# Mutations at the Interface of a Minibinder Against a Cystatin Domain

The target was a cystatin domain-containing protein from *Tetracentron sinense*, and the binder was an 85-residue minibinder.

Target sequence: MAIVEVNVGNWRATLTGVWEPIIDVKNPHVLEIGEFAVTEHNKEAKTHLKFKSVVRGATQIVAAGVNYLLVVAAMDGGVTKYYEAGVYESCMGYKKLTSFNNILG

Starting binder sequence: NKYKKALKRIEYEYKQVLKEVKKGKKEGKDSKKILSKALHKSLNSMRNYFKKLGIPELPKKKRDELSALVEKKLKEISEEVLKNN

Predicted starting complex, target first:
């Protein structure tokens, strides 16, 4: 159930439905998405995480945009922690944080 | 004009996706996976171009028109590729 939109068979699900692994997690745009996720999470949760890097991730085509599912490393009070972040990005530059969860549990 | 350049880029990217799918089919690859990869590549390329061109600074109405066109083209390609699969 990781690919939520696929379950209903709508136009977005039939476009690809496939999550593609991100080969180069150091790509500047991937880093931009990771940083956006941490920044938006900080606003919503009133935290002060400092983005470090993207560890791994995948993308999925939806409508005129892309869903990112990333594992990011961020500093929390001097300790590196890992988070799973979902971000939607349209090809027109709009971005939205769709999920943000601490992986450690 | 930024809008016209964006329209031309959308058509260019449409052609690039078709080219990649045709190439992948000659190599005996799965059309759905080739389409997925080609679409990811083209959306990333188009986004980068639009950012450099200043598309996010256009009025919302114009941005929505471009977004709708991109969605229409991607639907057309996807239906064409998957229908013939």

Every structure, contact and verdict on binding described here was computed from predicted models; nothing was measured in the laboratory.

## Helix 3 around Glu71

The first mutant, R63Y/E71R, was tested against the starting design, which was then the best design so far. Its computed binding went down sharply, and the starting design was kept. Both binder residues sit on helix 3. Arg63 had lightly touched the target's Met92, and Glu71 had made light contact with the target's Trp11, Ala63 and Ala64. The model could not place the mutant reliably against the target, so its new contacts are unknown. Reversing the charge at position 71 may have been unfavorable, but R63Y came with it and the two effects cannot be separated.

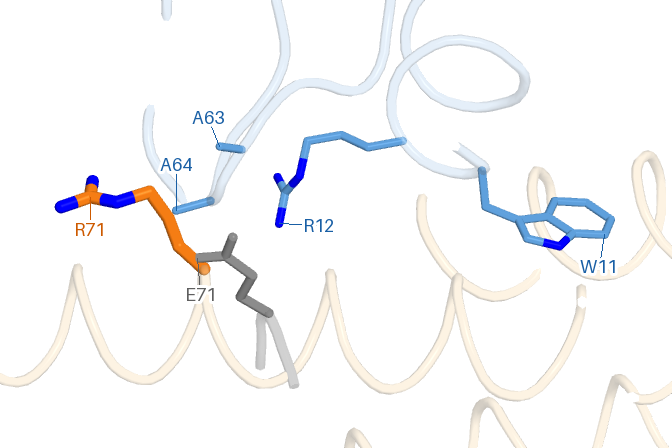
Close-up of E71R, with the old side chain in gray, the new one in orange, and the target's Trp11, Arg12, Ala63 and Ala64 in blue. The close-ups each come from a single predicted structure, whose polar contacts are dashed; the description keeps to bonds found in a majority of the models.

The next mutant, L53A/S67A/E71L, was again built on the starting design. The model gave a predicted loss, a plain one, and none of the three mutations was carried forward. Binder Leu53, on helix 2, had no steady contact with the target. Ser67, on helix 3, lay lightly against the target's Ala64 and Met92, while Glu71 sat near Trp11, Ala63 and Ala64. No trustworthy docked position emerged for the mutant. Leucine removed the charge and polarity of Glu71, a possible cause, though the two alanine mutations could have contributed as much.

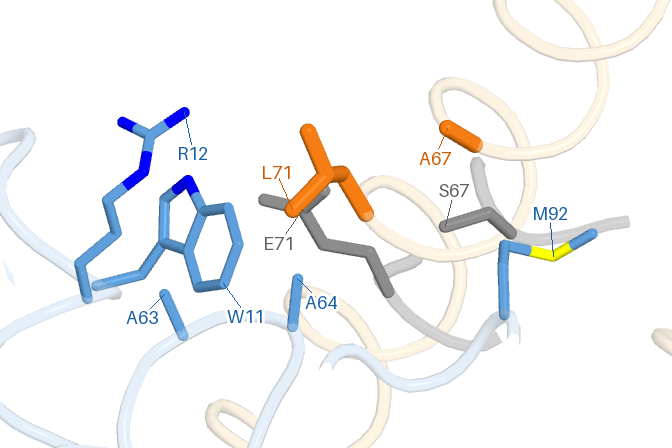
Close-up of E71L and S67A beside the target's Trp11, Arg12, Ala63, Ala64 and Met92.

E71Q/L74I left predicted binding about where it was, and the best design so far did not change. Gln71 settled more firmly against the target's Ala63 than Glu71 had. One helical turn along, Leu74 had grazed the target's Trp11, Leu15 and Ala63; as isoleucine it grazed Ala63 and Ala64 instead. Glutamine is close to glutamate in size and stays polar, which may be why this swap was tolerated.

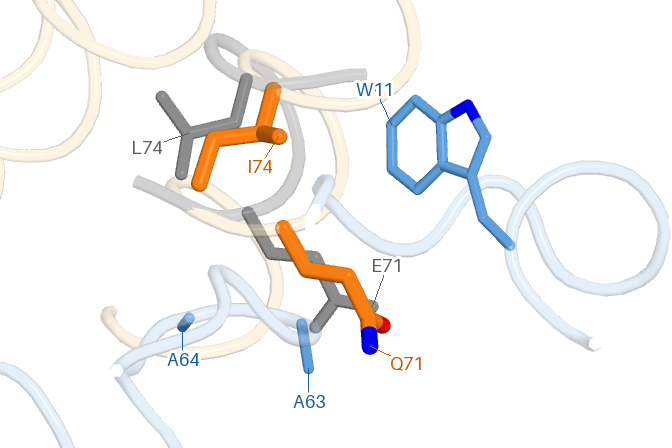
Close-up of E71Q and L74I with the target's Trp11, Ala63 and Ala64.

## Leu39 and Val70, facing the target's small residues

The mutant L35G/L39I/V70F performed about as well in silico as the best design so far, so the starting design stayed in place. On helix 2, Leu35 gave up a faint contact with the target's Leu15 on becoming glycine, and position 39 moved from the target's Ile61 to Leu15. On helix 3, Phe70 kept Val70's contacts with the target's Ala64 and Cys91. Elsewhere the changes ran both ways: binder Leu43 gained Ala64, but His40 lost its hydrogen bond to Thr59 and Arg47 its contact with Cys91. These shifts may have offset one another.

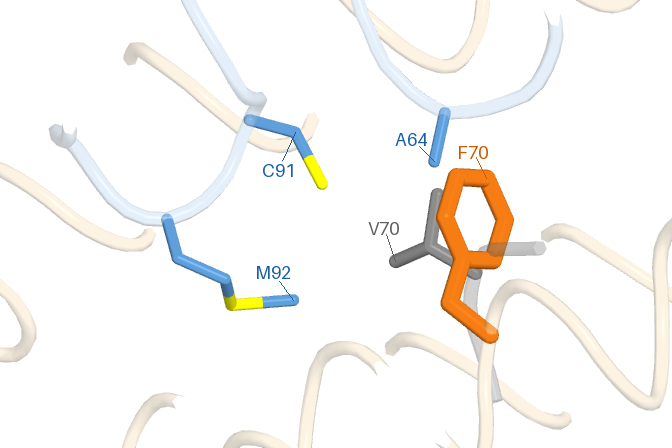
Close-up of V70F with the target's Ala64, Cys91 and Met92.

## His40 and Arg47 on helix 2

H40K/R47K was less likely to bind, by the model, and was set aside. In the best design so far, binder His40 lay against the target's Glu20, Thr59, Gln60 and Ile61 and hydrogen-bonded to Thr59. Arg47 formed a salt bridge with the target's Glu89, hydrogen-bonded to His29, and also lined Cys91. The model found no dependable position for the double mutant. Lysine keeps the positive charge of arginine but has a smaller, differently shaped head group, so charge alone may not have been enough at position 47. The change at His40 is an equally open explanation.

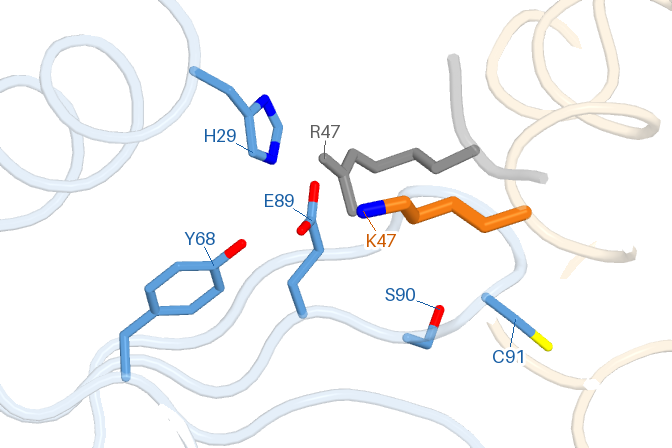
Close-up of R47K with the target's His29, Tyr68, Glu89, Ser90 and Cys91.

R47K came up again in R47K/K75T, and this time the predicted loss was large. The starting design remained the best so far. Lys75, on helix 3, had rested against the target's Trp11, a contact that the shorter threonine would be expected to weaken. As before, the mutant had no reliable docked position, so neither site's new contacts could be read. The result alone does not say which mutation mattered more.

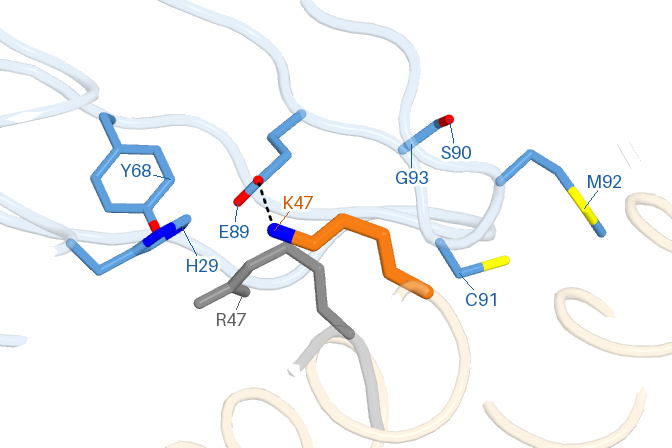
Close-up of R47K with the target's His29, Tyr68, Glu89, Ser90, Cys91, Met92 and Gly93.

## Leu66 and Phe50 near the target's Met92

K51L/L66Q underperformed the best design so far in silico by a wide margin and was dropped. Binder Lys51, on helix 2, had only a passing contact with the target's Glu32. Leu66, on helix 3, had been set against the target's Met92, one nonpolar side chain on another. The mutant's position on the target was too uncertain to interpret. Putting a polar glutamine beside Met92 is a plausible source of the loss, but K51L was not tested separately.

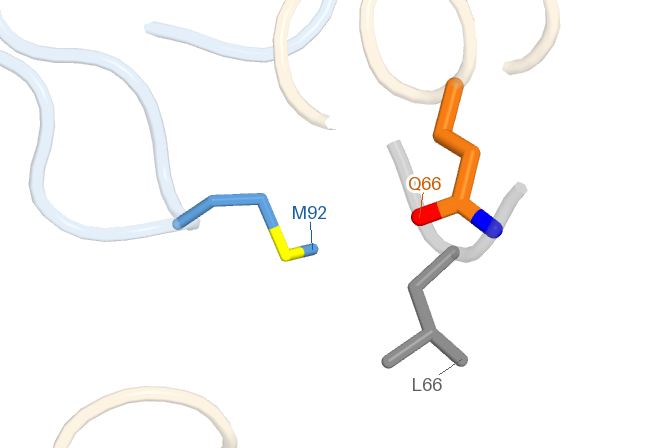
Close-up of L66Q, laid onto the earlier design's pose, with the target's Met92.

With F50Y/K75T, the predicted effect was neutral, and the best design so far was unchanged. Tyr50 kept Phe50's contacts with the target's Cys91 and Met92. Thr75 lost Lys75's hold on the target's Trp11, while binder Lys32 gained a contact with Val18. Tyrosine is aromatic like phenylalanine and only slightly larger, which fits the preserved contacts. The outcome also suggests that K75T need not be costly, which points some suspicion for the previous K75T mutant's loss toward R47K.

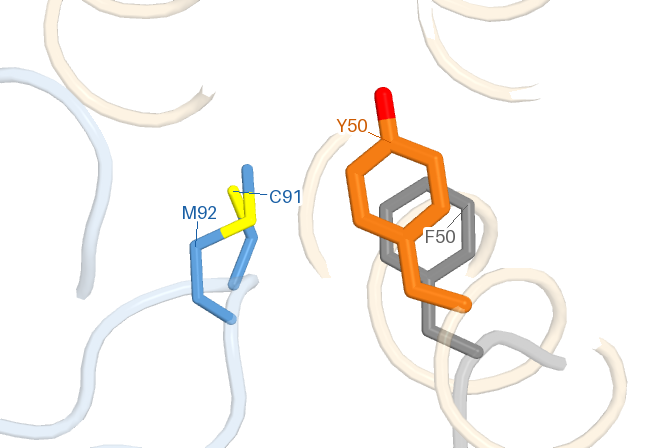
Close-up of F50Y with the target's Cys91 and Met92.

## Helix 1, away from the target

K5E/Q16K/E20D outperformed the best design so far in silico, by a plain margin, and all three mutations were carried forward. The three binder residues lie on helix 1, and none had a steady contact with the target before or after. The one gain listed at the interface was binder Lys32 against the target's Val18. That seems a thin explanation, and the contacts do not show which mutation helped.

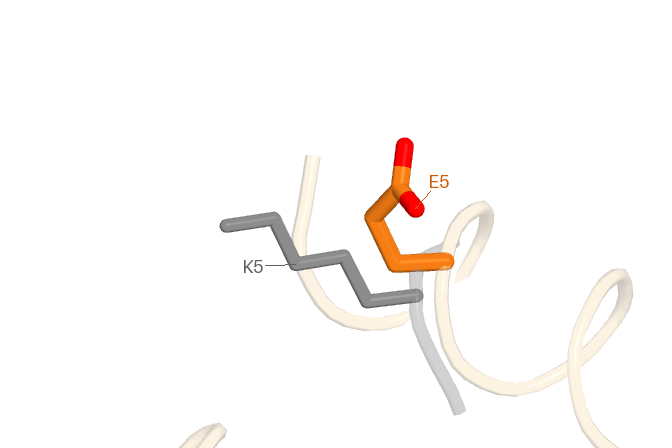
Close-up of K5E, where no target residue was near enough to be drawn.

## His40 and Arg47 revisited

On this new background, H40R/R47K brought a large drop in computed binding, and the mutant was rejected. Here a confident pose was available. Arg40 gained a salt bridge with the target's Glu20 and kept the hydrogen bond to Thr59. Lys47 retained its salt bridge with Glu89 and hydrogen-bonded to His29, although it no longer lay flat against that residue. Binder Lys32 lost Val18, and Leu43 exchanged Val66 for Ala64. The contacts do not account for so large a loss; they do suggest that keeping a salt bridge at position 47 was not sufficient.

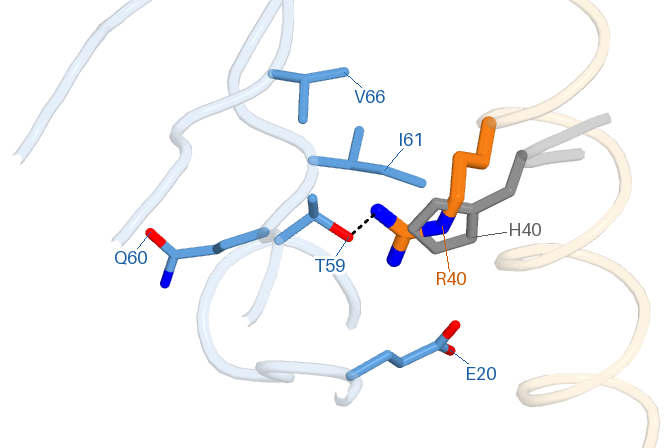
Close-up of H40R with the target's Glu20, Thr59, Gln60, Ile61 and Val66.

## Arg63 and Ser67 on helix 3

R63I/S67D scarcely moved the prediction, and the best design so far stood. Ile63 sat more firmly on the target's Met92 than Arg63 had, as might be expected of two nonpolar side chains. Asp67 kept Ser67's light touch on Ala64 and Met92 and added a faint one on Ser90. Against this, binder Lys32 lost Val18 and Leu43 lost Val66, which may have cancelled the gain.

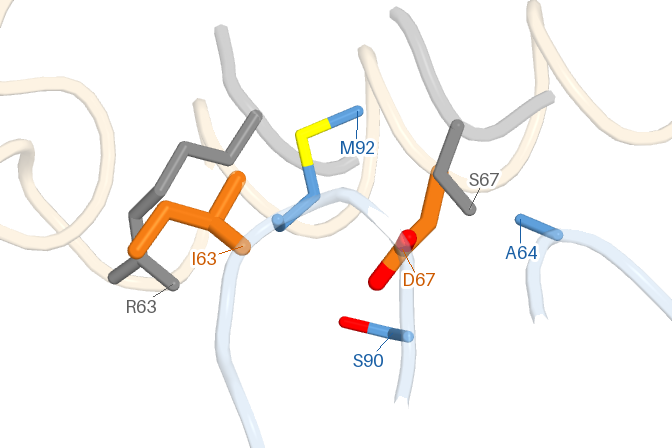
Close-up of S67D and R63I with the target's Ala64, Ser90 and Met92.

## Lys29 and Ser42, off the contact surface

K29E/S42F was far more likely to bind, by the model, and became the new best design so far, with both mutations retained. Neither binder residue, Lys29 in a loop or Ser42 on helix 2, had a steady target contact before or after. The whole pose shifted, however. Binder Ile55 and Arg63 came to rest on the target's Met92, while Lys32 lost Val18, His40 lost Glu20 and Leu43 lost Cys91. The contacts do not say how the two mutations produced this shift, or which one was responsible.

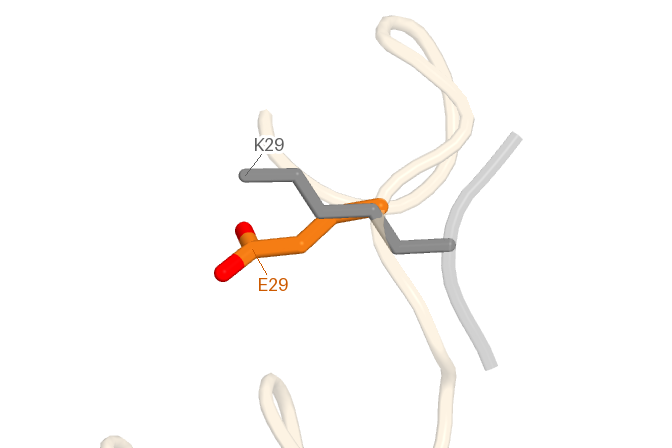
Close-up of K29E, where no target residue was near enough to be drawn.

## Arg47, Phe50 and their neighbors

H40A/R47E/L82E carried a strongly negative predicted effect and was not kept. His40 had hydrogen-bonded to the target's Thr59 and lain on Ile61, Arg47 had paired with Glu89, and Leu82, on helix 3, had covered Leu15. No reliable pose was found for the mutant. R47E would set a negative charge near the target's own Glu89, so repulsion is a reasonable suspect, with the other two mutations possibly adding to it.

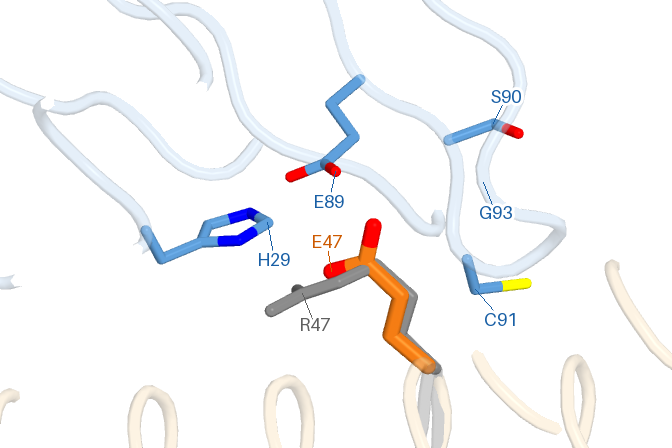
Close-up of R47E, laid onto the earlier design's pose, with the target's His29, Glu89, Ser90, Cys91 and Gly93.

F50W/N84D also produced a large predicted loss, and the best design so far held its place. Trp50 stayed against the target's Met92 but lost Cys91, which Phe50 had touched. Asn84, in a loop, had no steady target contact, and neither did Asp84. Tryptophan is bulkier than phenylalanine or tyrosine and may have fitted this spot less well, although N84D cannot be excluded.

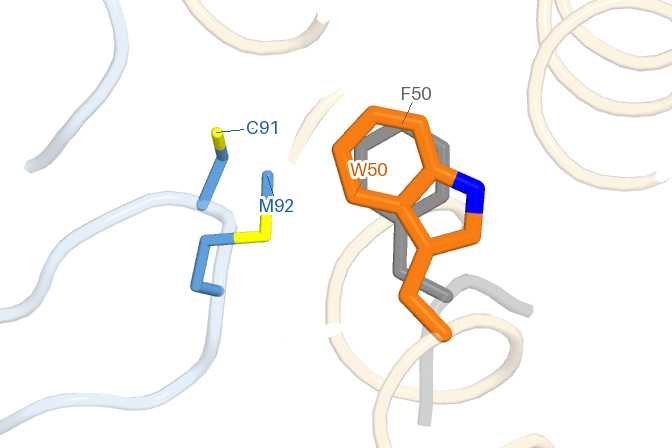
Close-up of F50W with the target's Cys91 and Met92.

## Leu39 and Ser45 on helix 2

L39Q/S45K gave a plain predicted gain, and both mutations joined the best design so far. Gln39 still lay on the target's Ile61, as Leu39 had, and position 45 remained free of steady target contact. The larger changes were elsewhere. The side chain of binder Glu71 now hydrogen-bonded to the backbone of the target's Leu15 and lay against that residue, and Leu43 traded Ile61 for Cys91. Glutamine may be long enough to keep the Ile61 contact, but the gain cannot be assigned to either mutation.

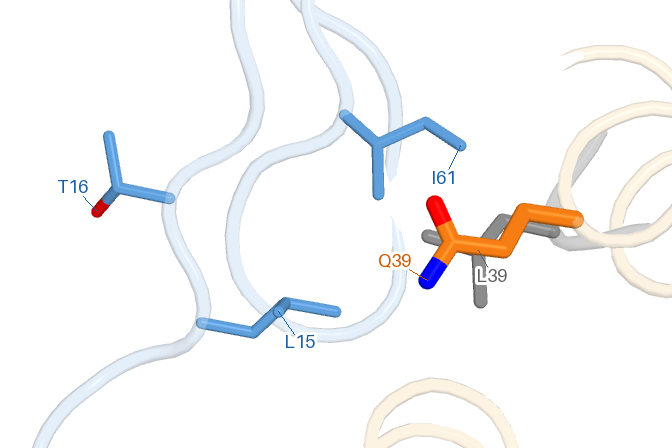
Close-up of L39Q with the target's Leu15, Thr16 and Ile61.

## Ser36, Ser67 and Glu71

S36A/S67A/E71A fell far below the best design so far in predicted binding, and its mutations were discarded. Ala36 lost Ser36's hydrogen bond to the target's Glu20. Ala71 still met Ala63 but lost both the hydrogen bond and the packing at Leu15. Position 67 kept its light contacts. Binder Lys75 also lost its hydrogen bond to the backbone of Ala13 and its contact with Leu15, and Leu43 lost Ala64. Alanine cannot replace the polar side-chain bonds of serine or glutamate, a likely reason for the loss, though the shares of S36A and E71A remain unknown.

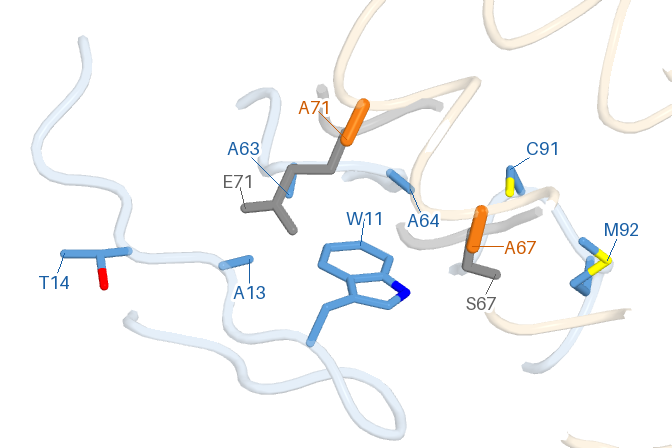
Close-up of E71A and S67A with the target's Trp11, Ala13, Thr14, Ala63, Ala64, Cys91 and Met92.

## The complete interface

The best design overall was the L39Q/S45K mutant, which also carried K5E/Q16K/E20D and K29E/S42F. Its predicted binding was far better than that of the starting design, and its modelled interface was confident.

Final binder sequence: NKYKEALKRIEYEYKKVLKDVKKGKKEGEDSKKILSKAQHKFLNKMRNYFKKLGIPELPKKKRDELSALVEKKLKEISEEVLKNN

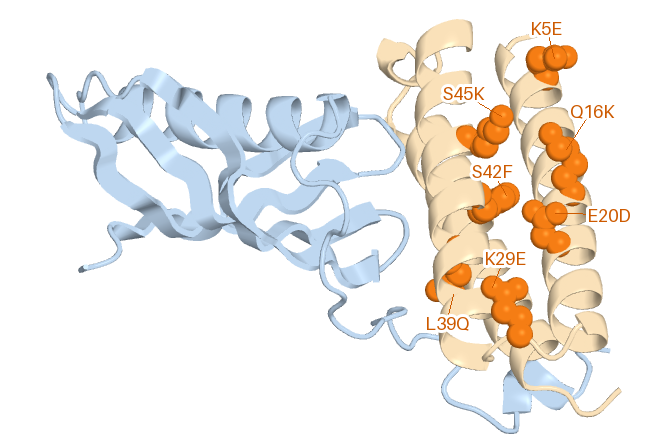
The whole final complex, with the target in pale blue, the binder in pale orange, and the side chains that differ from the start as orange spheres.

## What this target wants from a binder

The predictions favored arginine at position 47, where it met the target's Glu89, His29, Cys91 and Gly93. Every mutant that changed it lost ground, even with a lysine that kept the salt bridge, though each carried another mutation too. At position 50 they favored a phenylalanine- or tyrosine-sized aromatic against Cys91 and Met92; tryptophan appeared only in a losing pair.

Position 71 seemed to need a polar side chain near Leu15 and Ala63. Glutamate served well and glutamine was tolerated, whereas arginine, leucine and alanine all came in losing combinations. Ser36 and His40 offered polar contacts with Glu20 and Thr59 respectively, and were best left alone on this evidence. Nonpolar side chains suited positions 43, 66 and 70, facing Ala64, Val66, Cys91 and Met92, with phenylalanine accepted at 70. Position 39 was more flexible, since isoleucine and glutamine both appeared in mutants that held or gained.

The predictions advised against acidic residues near Glu89 and against stripping polar groups from the Glu20 and Leu15 contacts. They also favored some mutations far from the target, for reasons the contacts left unexplained.